# Designing an antibody against a Coprinopsis BTB domain protein

The target was a BTB domain-containing protein from the fungus Coprinopsis, possibly just one domain of it. The site covered helical residues between Asp95 and Asp123 and the loop that follows.

Target sequence: MLQVPPSKEMQLYVRDHDYHWYFLTFIVESHLFCVPKYRFVEDSDVFCERYQITDGDDEHDVQSRIPLDVGLVDFRNFLKAFYPRQRTGTLELSDAEWISVLKLSTEWFFNDLRMEAIIQLTDADIGIIER

The binder was an antibody Fv, with its heavy and light chains each numbered sequentially.

Starting design: VH: QVQLVQSGAEVKKPGSSVKVSCKASGYIFSIYFLHWVRQAPGQGLEWIGYILPKIDLIEYNQNFKDKATITADESTNTAYMELSSLRSEDTAFYFCARIRTSSTYWGQGTTVTVSS VL: DIQLTQSPSSLSASVGDRVTMSCKSSQSIYYSYRGKYALAWYQQKPGKAPKLLIYWNSNLASGVPSRFSGSGSGTDFTLTISSLQPEDIATYYCHQYYNGHTFGGGTKLEIK

Co-folded model of the target and the binder:
């Protein structure tokens, strides 16, 4: 029997349209990643179709664990670009990190991120001495 | 220093194929795009495509999708471009290049001549 | 596919002249992350590989004389040689790297 805690007042709350986020949980090489849903829904219809992710508010909560058959390092690097921690300036990833981003964005049809990764991997600073 | 050394000139008959090689040294071959560019006699530059060897990611100019096949062998640091169903219009000078925004390195070029 | 149209196809000028040539893109090549156009200019002399002059539309490549400059916005871009020198006889190509790669048809520069 479920017990509802007593409340001294009843309040009705409205979920904010823009800032009530939903999350996805992915399984990658025995690691759990709980990340915001919205960019996956916005940026790749192919990804969402493949993993049965809908733009719903309710039924794909964090209990659904989605296994991804990709490398752990690759997925971690992809997330650095997809959900960057850097708040100002240019996103600064190594060439190896951008290669991971390119690999997964190509596989999953995140086309805008794919194009960015290609440009970043093509870009070079003046005066770099290469061996 | 970065070097790209291409295979020698080829003379081919229409309908045959040719495979041009490009051996890279002086940089980490697997993590940079390697491009193929052609130039027909008296004409401009045409981009054919590139490969990123580490992930075998290849992109072609739409006009070359059915003509060119780009591959790479990381164990020998060598990229390849195969042209199929050769026609006289495929007679050109073919370059491999490592093209970055502020820095480019080009192979010496390979002449492919298609004649009956 | 992004098309690049160069004009004129050839031009002739005297040593010391200010020379301009045009490159027009069929669609935007503005890379908002950098706030710059993904456009390069190359110089090619007969029998030689192309040499990079300008990248990101206005950045001078290493070792390129300061008489070369790139400018433009939208889809219209210009290479300028402020004072033409005899060694500038070449064909000049624009190149976009925003989405895929495209070269323009070239502008052949000759000295009168």
């Amino acid at each position: 029997m479920l017990q509802v805690p007593p409340s001294k007042e009843m309040q009705l709350y409205v979920r904010d349209h823009d800032y009530h986020w939903y999350f996805l949980t992915f399984i990658v090489e025995s690691h759990l990643f709980c990340v915001p849903k919205y960019r996956f829904v916005e940026d790749s219809d192919v990804f969402c179709e493949r993993y049965q992710i809908t733009d719903g508010d309710d039924e794909h909560d964090v209990q659904s664990r989605i296994p991804l058959d990709v490398g752990l390092v690759d997925f971690r690097n992809f997330l650095k670009a997809f959900y960057p921690r850097q708040r100002t300036g240019t996103l600064e990833l190594s060439d190896a990190e951008w290669i991971s981003v390119l690999k997964l964005s190509t596989e999953w049809f995140f086309n805008d991120l794919r194009m960015e990764a290609i440009i970043q991997l093509t870009d070079a600073d003046i005066g770099i001495i290469e061996r | 220093q970065v070097q790209l050394v291409q295979s020698g000139a080829e003379v081919k008959k229409p309908g045959s194929s040719v495979k041009v090689s490009c051996k890279a040294s002086g940089y980490i071959f697997s993590i940079y795009f390697l491009h193929w560019v052609r130039q027909a006699p008296g004409q401009g530059l045409e981009w054919i495509g590139y490969i990123l060897p580490k992930i075998d990611l290849i992109e072609y100019n739409q006009n070359f999708k059915d003509k060119a096949t780009i591959t790479a062998d990381e164990s020998t640091n060598t990229a390849y471009m195969e042209l199929s169903s050769l026609r006289s219009e495929d007679t050109a000078f073919y370059f491999c290049a490592r093209i970055r925004t502020s820095s480019t390195y080009w192979g010496q070029g390979t002449t492919v001549t298609v004649s009956s | 596919d992004i098309q690049l149209t160069q004009s004129p196809s050839s031009l002739s000028a005297s040593v010391g002249d200010r020379v301009t040539m045009s490159c027009k893109s069929s669609q935007s090549i503005y890379y908002s992350y950098r706030g710059k156009y993904a456009l390069a200019w190359y110089q090619q002399k007969p029998g030689k590989a192309p040499k990079l002059l300008i990248y990101w539309n206005s950045n001078l490549a290493s070792g390129v004389p300061s008489r070369f400059s790139g400018s433009g916005s939208g889809t219209d871009f210009t290479l300028t040689i402020s004072s033409l020198q005899p060694e500038d006889i070449a064909t000049y190509y624009c190149h976009q790297y925003y989405n895929g790669h495209t070269f323009g048809g070239g502008t052949k520069l000759e000295i009168k």

All structures and binding changes here were computed, not observed. Each trial mutated the parent, meaning the best design up to that point.

## Trial 1: heavy F33D

With heavy F33D, binding was predicted to be far poorer. In the parent, heavy Phe33 of CDR-H1 rested against target Leu102, Ile118 and Leu121. The variant could not be placed reliably, so its contacts were unknown. Aspartate is short and charged, and probably could neither cover this hydrophobic patch nor shed its water there cheaply.

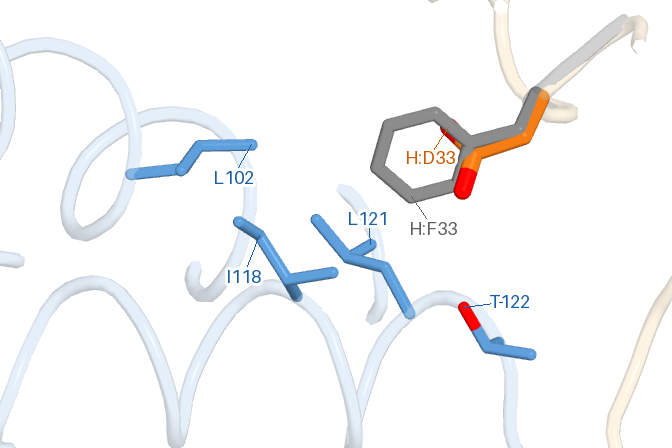
Heavy F33D, laid onto the parent's pose near target Leu102, Ile118 and Leu121, with the old side chain gray, the new one orange and target residues blue. Here and below, any dashes link polar atoms that lie close in one sampled model; the text follows the consensus of the predictions, so the two can differ.

## Trial 2: heavy S102R and light Y98N

With heavy S102R and light Y98N in place, the binder underperformed the parent in the prediction. Heavy Ser102 of CDR-H3 had hydrogen-bonded to the backbone of target Ala124, whereas arginine lay along Ala124, Asp125 and Ile126 without that bond. Light Tyr98 of CDR-L3 had packed against target Met115, but the smaller asparagine only grazed Met115 and Ile119. Heavy Thr101 and light Trp56 also lost packing. Either mutation could have been responsible.

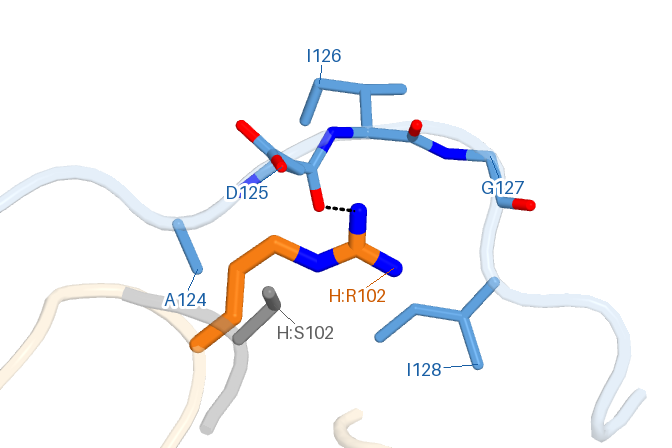
Heavy S102R beside target Ala124, Asp125 and Ile126.

## Trial 3: heavy T101H and light R34H

Per the model, heavy T101H with light R34H lowered affinity sharply. Heavy Thr101 of CDR-H3 had hydrogen-bonded to target Asp123 and to the backbones of Thr122 and Ala124, while light Arg34 of CDR-L1 had formed a salt bridge with Asp123. No dependable structure emerged for the variant. Histidine is bulkier than threonine and, unlike arginine, mostly neutral, so both mutations may have disturbed the network around Asp123.

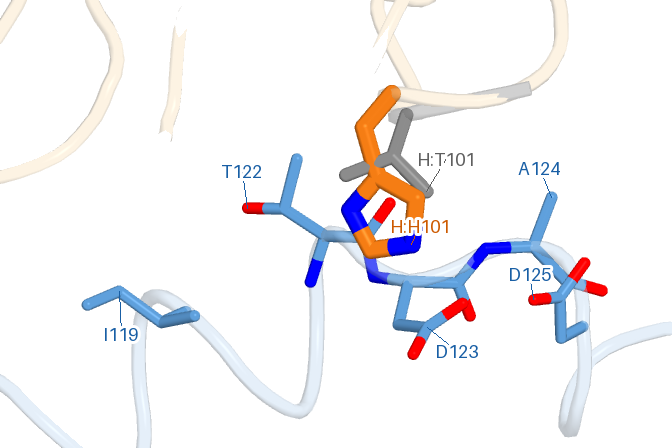
Heavy T101H near target Thr122, Asp123 and Ala124.

## Trial 4: heavy R100K and light Y33S

The variant carrying heavy R100K and light Y33S was about level with the parent in predicted binding. At heavy position 100 in CDR-H3, lysine kept arginine's packing on target Ala124 but lost its salt bridge to Glu130 and its bond to the Asp123 backbone. In CDR-L1, light Tyr33 had contacted target Thr90 and the Leu91 backbone; serine hydrogen-bonded to Glu116 instead. Light Tyr97 also reached target Ile119. Gains and losses may have cancelled, and neither mutation was kept.

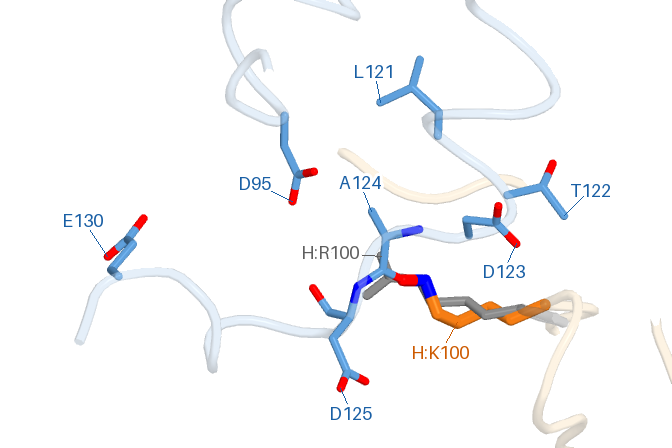
Heavy R100K with target Asp123, Ala124 and Glu130.

## Trial 5: heavy I55V and light R34G

Heavy I55V and light R34G likely made the antibody a much looser binder, according to the prediction. Heavy Ile55 of CDR-H2 had spanned target Ile99, Leu102 and Lys103, but valine, a carbon smaller, reached only Lys103. Glycine at light position 34 removed the salt bridge to target Asp123, and packing by heavy Leu57 and Arg100 also diminished. Hydrophobic and charged contacts were lost together, so their costs could not be separated.

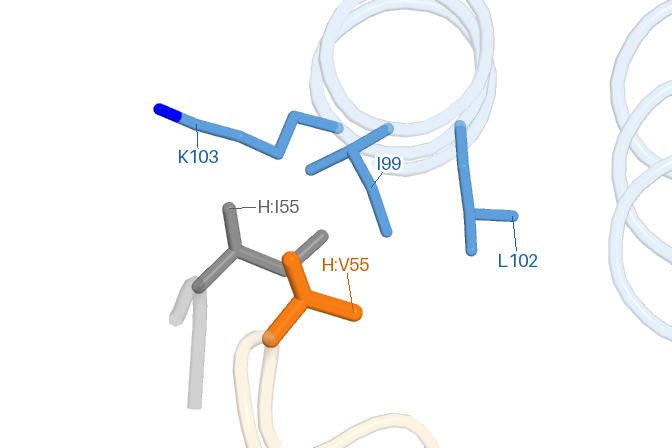
Heavy I55V against target Ile99, Leu102 and Lys103.

## Trial 6: heavy L57F

With heavy L57F, binding was expected to be better. Heavy Leu57 of CDR-H2 had touched target Leu102 and Thr106. Phenylalanine kept these contacts and extended to Arg114 and Ile118, suggesting that its broad ring filled space that leucine had left open. Light Tyr31 and Tyr33 also gained packing on target Glu116. This variant became the parent.

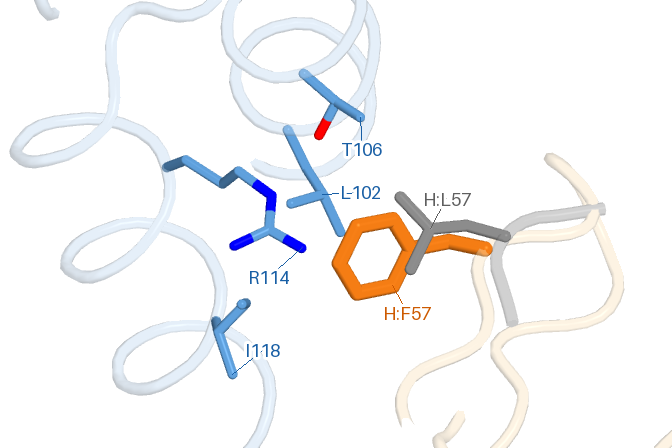
Heavy L57F among target Leu102, Thr106, Arg114 and Ile118.

## Trial 7: heavy Y27F, heavy F57L and light Y33W

With heavy Y27F, heavy F57L and light Y33W in place, the modelled binder underperformed the parent. Heavy Tyr27 of CDR-H1 had made no stable contact, and phenylalanine merely brushed target Glu130. Light Trp33 retained tyrosine's packing on target Glu116 and added Leu91. Restoring heavy Leu57 gave up target Arg114 and Ile118. Given trial 6, this reversal was the likeliest cause, though the other mutations may have contributed.

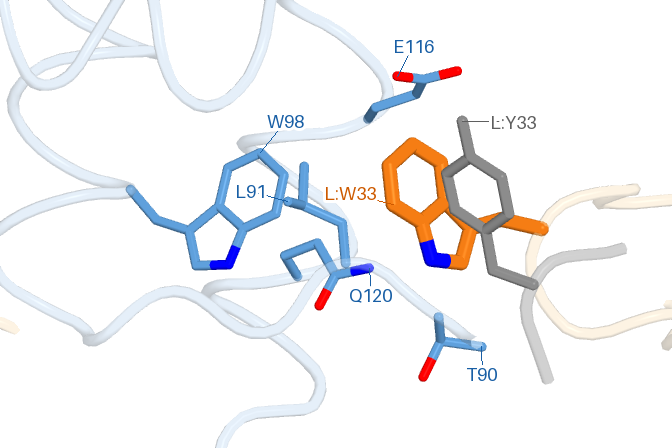
Light Y33W near target Leu91 and Glu116.

## Trial 8: heavy Y27F, heavy Y50R and light Y31Q

Per the model, heavy Y27F, heavy Y50R and light Y31Q together reduced affinity greatly. Neither residue at heavy position 27 engaged the target steadily, and both tyrosine and arginine at heavy position 50 in CDR-H2 only skimmed Ile118. In CDR-L1, light Gln31 kept tyrosine's contact with target Ile119 but lost its packing and hydrogen bond with Glu116. Heavy Thr101 also stopped packing on target Thr122. A new charge beside hydrophobic Ile118 may have been costly, but the contacts did not fully explain so large a drop.

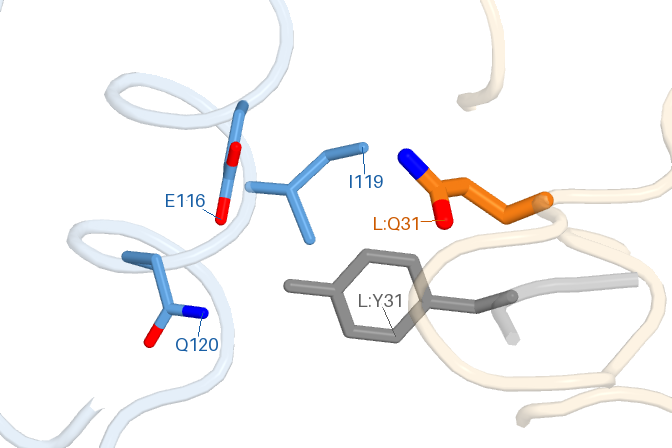
Light Y31Q near target Glu116, Ile119 and Gln120.

## Trial 9: heavy R98N, heavy R100K and light R34K

The variant with heavy R98N, heavy R100K and light R34K was predicted to be a stronger binder than the parent. In that parent, heavy Arg98 of CDR-H3 had no lasting target contact, and heavy Arg100 only packed on target Ala124. Heavy Asn98 lightly touched target Ile126, while heavy Lys100 kept the packing and added hydrogen bonds to the Leu121 and Ala124 backbones. Lysine's ammonium group suits the exposed carbonyls at the end of a helix. Light Lys34 preserved the salt bridge to target Asp123.

CDR-H1 also engaged the target loop: heavy Gly26 paired backbone to backbone with Ile129, heavy Tyr27 packed on Ile126, and heavy Ile28 on Ile129. No mutation could be credited alone, especially as R100K had accompanied no gain in trial 4. All three were carried forward.

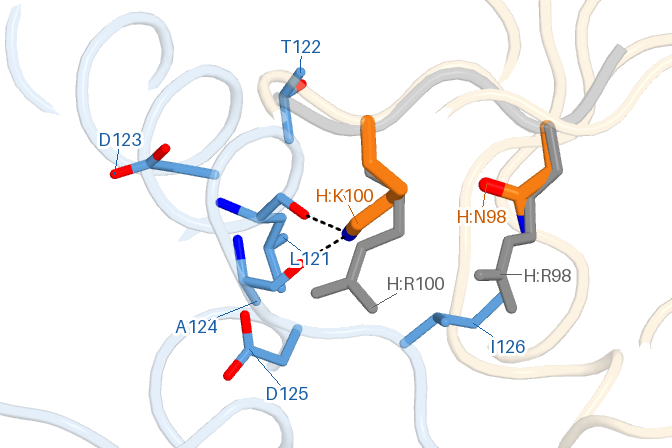
Heavy R100K and R98N near target Leu121, Ala124 and Ile126.

## Trial 10: light N99K

Light N99K left the modelled binder neither tighter nor looser. Light Asn99 of CDR-L3 had rested on target Met115, which lysine only grazed. The contact apparently contributed little, and asparagine was retained.

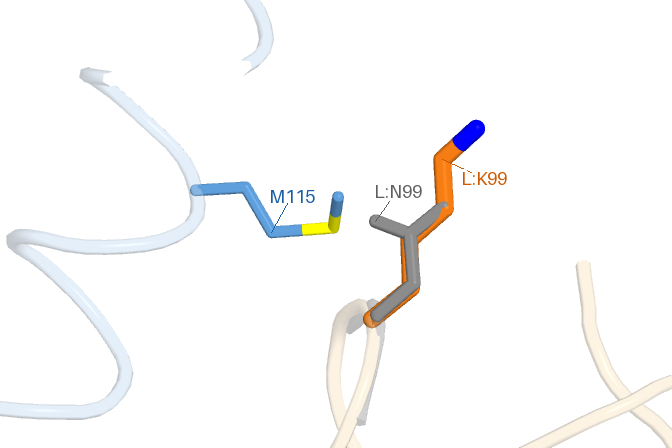
Light N99K beside target Met115.

## Trial 11: heavy Y27D

With heavy Y27D, binding was computed to be poorer. Heavy Tyr27 had packed against target Ile126, whereas aspartate found no steady partner. Heavy Gly26 lost its backbone bond to target Ile129, and heavy Tyr32 its contacts with Ile126 and Gly127. New packing between light Trp56 and target Ile119 did not compensate. The ring probably helped hold the target loop against CDR-H1.

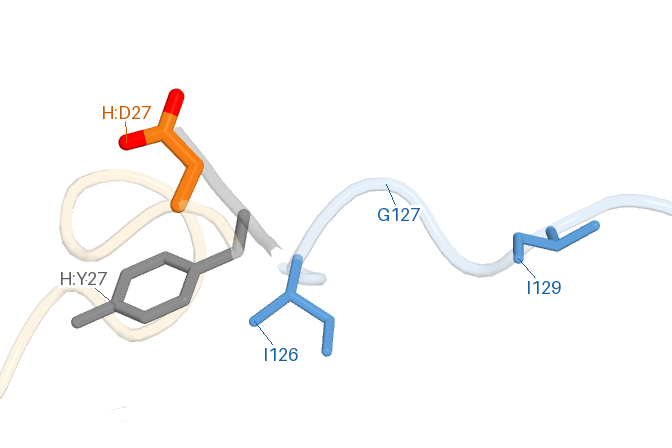
Heavy Y27D near target Ile126, Gly127 and Ile129.

## Trial 12: heavy Y32H and light Y31V

With heavy Y32H and light Y31V in place, the binder outperformed the parent in the prediction. Heavy Tyr32 of CDR-H1 had packed on target Asp125 and Ile126 and bonded to the Asp125 and Gly127 backbones. Histidine instead packed on Ile126 and bonded to its backbone. Light Val31 kept tyrosine's contact with target Ile119 but dropped a hydrogen bond to Gln120.

Heavy Asn98 and Lys100 now packed on target Ile126, and Lys100 also on Thr122, although Lys100 left Ala124 and heavy Ile28 lost its packing on Ile129. A closer fit around Ile126 may have outweighed the losses. Both mutations entered the parent, their separate effects unknown.

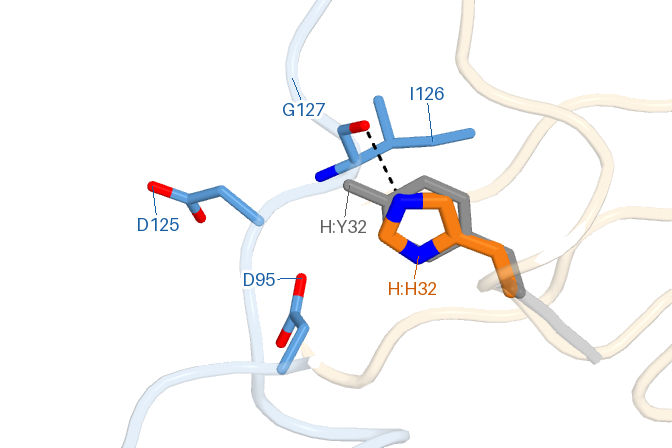
Heavy Y32H with target Asp125, Ile126 and Gly127.

## Trial 13: heavy Y27G

Per the model, heavy Y27G lowered affinity. Removing the side chain ended its packing on target Ile126. Heavy Gly26 and His32 lost their bonds to the target loop's backbone, and heavy Leu52 lost contact with target Ile99. Since glycine is uncharged, the missing ring was a plausible common cause here and in trial 11.

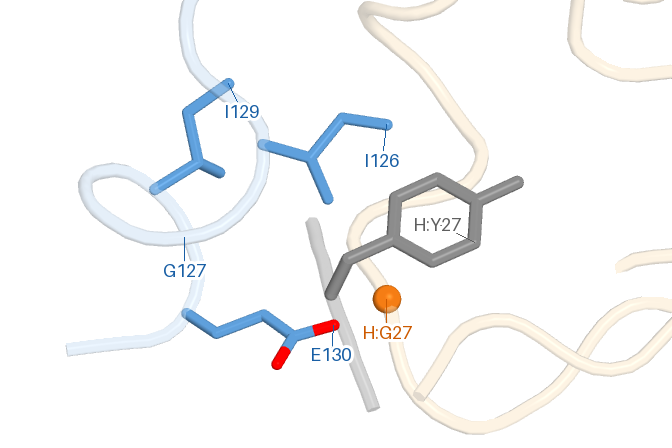
Heavy Y27G near target Ile126 and Ile129.

## Trial 14: heavy H32F and heavy Y105R

The variant with heavy H32F and Y105R was a weaker predicted binder than the parent. Heavy Phe32 lay along target Asp125, Ile126 and Gly127, but its ring could not replace histidine's hydrogen bond to the Ile126 backbone. In CDR-H3, heavy Tyr105 had packed on Ile126, while arginine made no steady contact. Heavy Phe33, Asn98 and Lys100 also lost packing, though Lys100 regained its bond to target Ala124. Either mutation may have loosened the fit around Ile126.

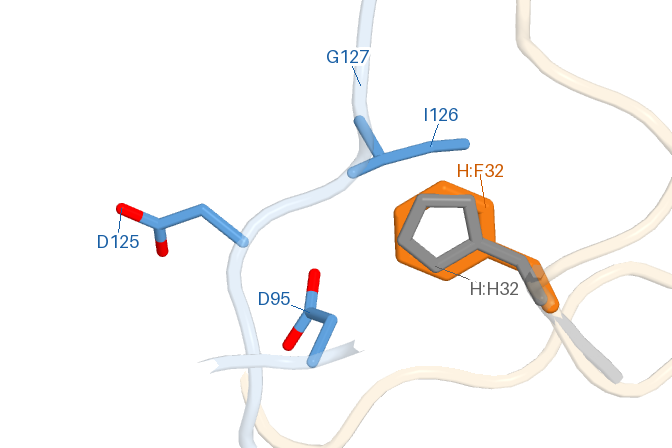
Heavy H32F beside target Asp125, Ile126 and Gly127.

## Trial 15: heavy I55K

Heavy I55K likely made the modelled binder looser. Lysine kept isoleucine's contacts with target Ile99 and Lys103, but lost Leu102 and brought its positive charge close to that of Lys103. Valine had also missed Leu102 in trial 5, suggesting that reaching this residue mattered, with repulsion a possible further cost here.

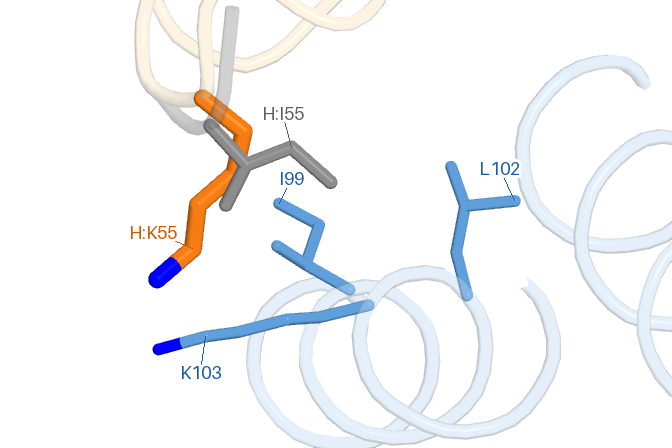
Heavy I55K against target Ile99, Leu102 and Lys103.

## Trial 16: light N99D

With light N99D, binding was predicted to be comparable. Aspartate, nearly the same shape as asparagine, still packed on target Met115. Together with trial 10, this suggested that the position tolerated either charge. The parent was unchanged.

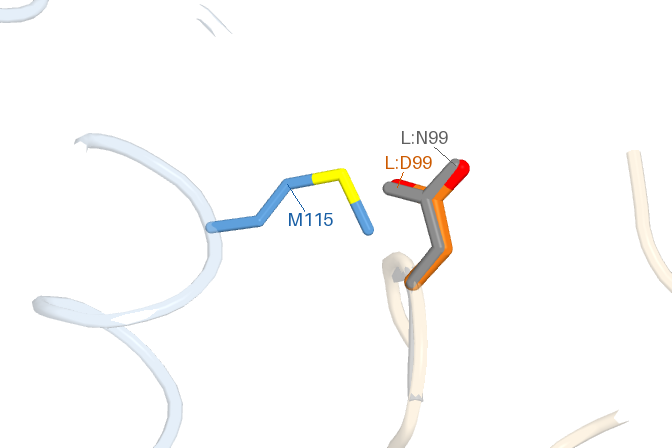
Light N99D beside target Met115.

## Trial 17: heavy I28T and light K36Q

With heavy I28T and light K36Q in place, the binder roughly matched the parent in the prediction. In CDR-H1, isoleucine and threonine alike only brushed target Ile129. In CDR-L1, neither lysine nor glutamine contacted the target steadily. Both positions appeared peripheral, and neither mutation was kept.

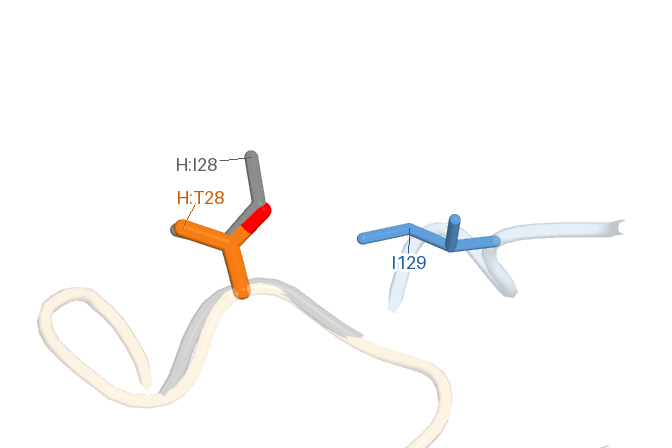
Heavy I28T near target Ile129.

## The final design

The best design came from trial 12 and carried heavy Y32H, L57F, R98N and R100K with light Y31V and R34K. It was predicted to bind far better than the starting design, with a confidently modelled interface.

Final design: VH: QVQLVQSGAEVKKPGSSVKVSCKASGYIFSIHFLHWVRQAPGQGLEWIGYILPKIDFIEYNQNFKDKATITADESTNTAYMELSSLRSEDTAFYFCANIKTSSTYWGQGTTVTVSS VL: DIQLTQSPSSLSASVGDRVTMSCKSSQSIYVSYKGKYALAWYQQKPGKAPKLLIYWNSNLASGVPSRFSGSGSGTDFTLTISSLQPEDIATYYCHQYYNGHTFGGGTKLEIK

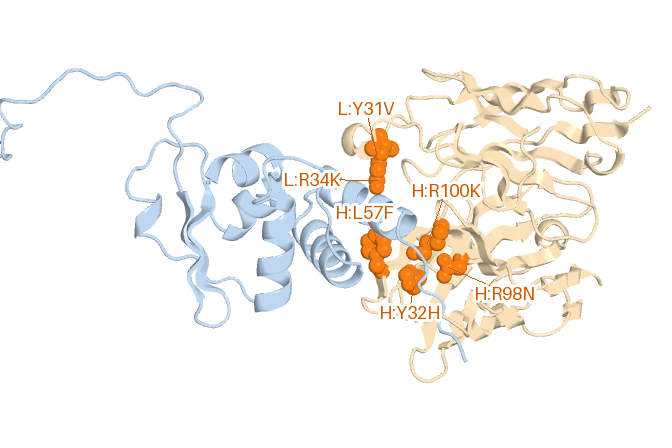
The whole final complex, with the target pale blue, the binder pale orange and side chains that differ from the start shown as orange spheres.

## What the target wants from a binder

On the helical face formed by target Ile99, Leu102, Ile118 and Leu121, the predictions favored substantial hydrophobic side chains: phenylalanine at heavy positions 33 and 57 and isoleucine at 55. At its edge, heavy Glu59 paired with target Arg114, a contact no trial tested.

Around target Asp123, they favored designs with heavy Thr101 for hydrogen bonding and a positive side chain at light position 34, although these positions changed only alongside other mutations. In the target loop, Ile126 was central. The best design surrounded it with heavy Tyr27, His32, Asn98, Lys100 and Tyr105, combining ring packing with backbone hydrogen bonds.

Light position 99 tolerated either charge, and heavy 28 and light 36 also appeared permissive. The predictions argued against charged or smaller residues on the hydrophobic face, a positive charge beside target Lys103, disruption of the Asp123 network, and removal of the heavy Tyr27 ring once it lay against Ile126.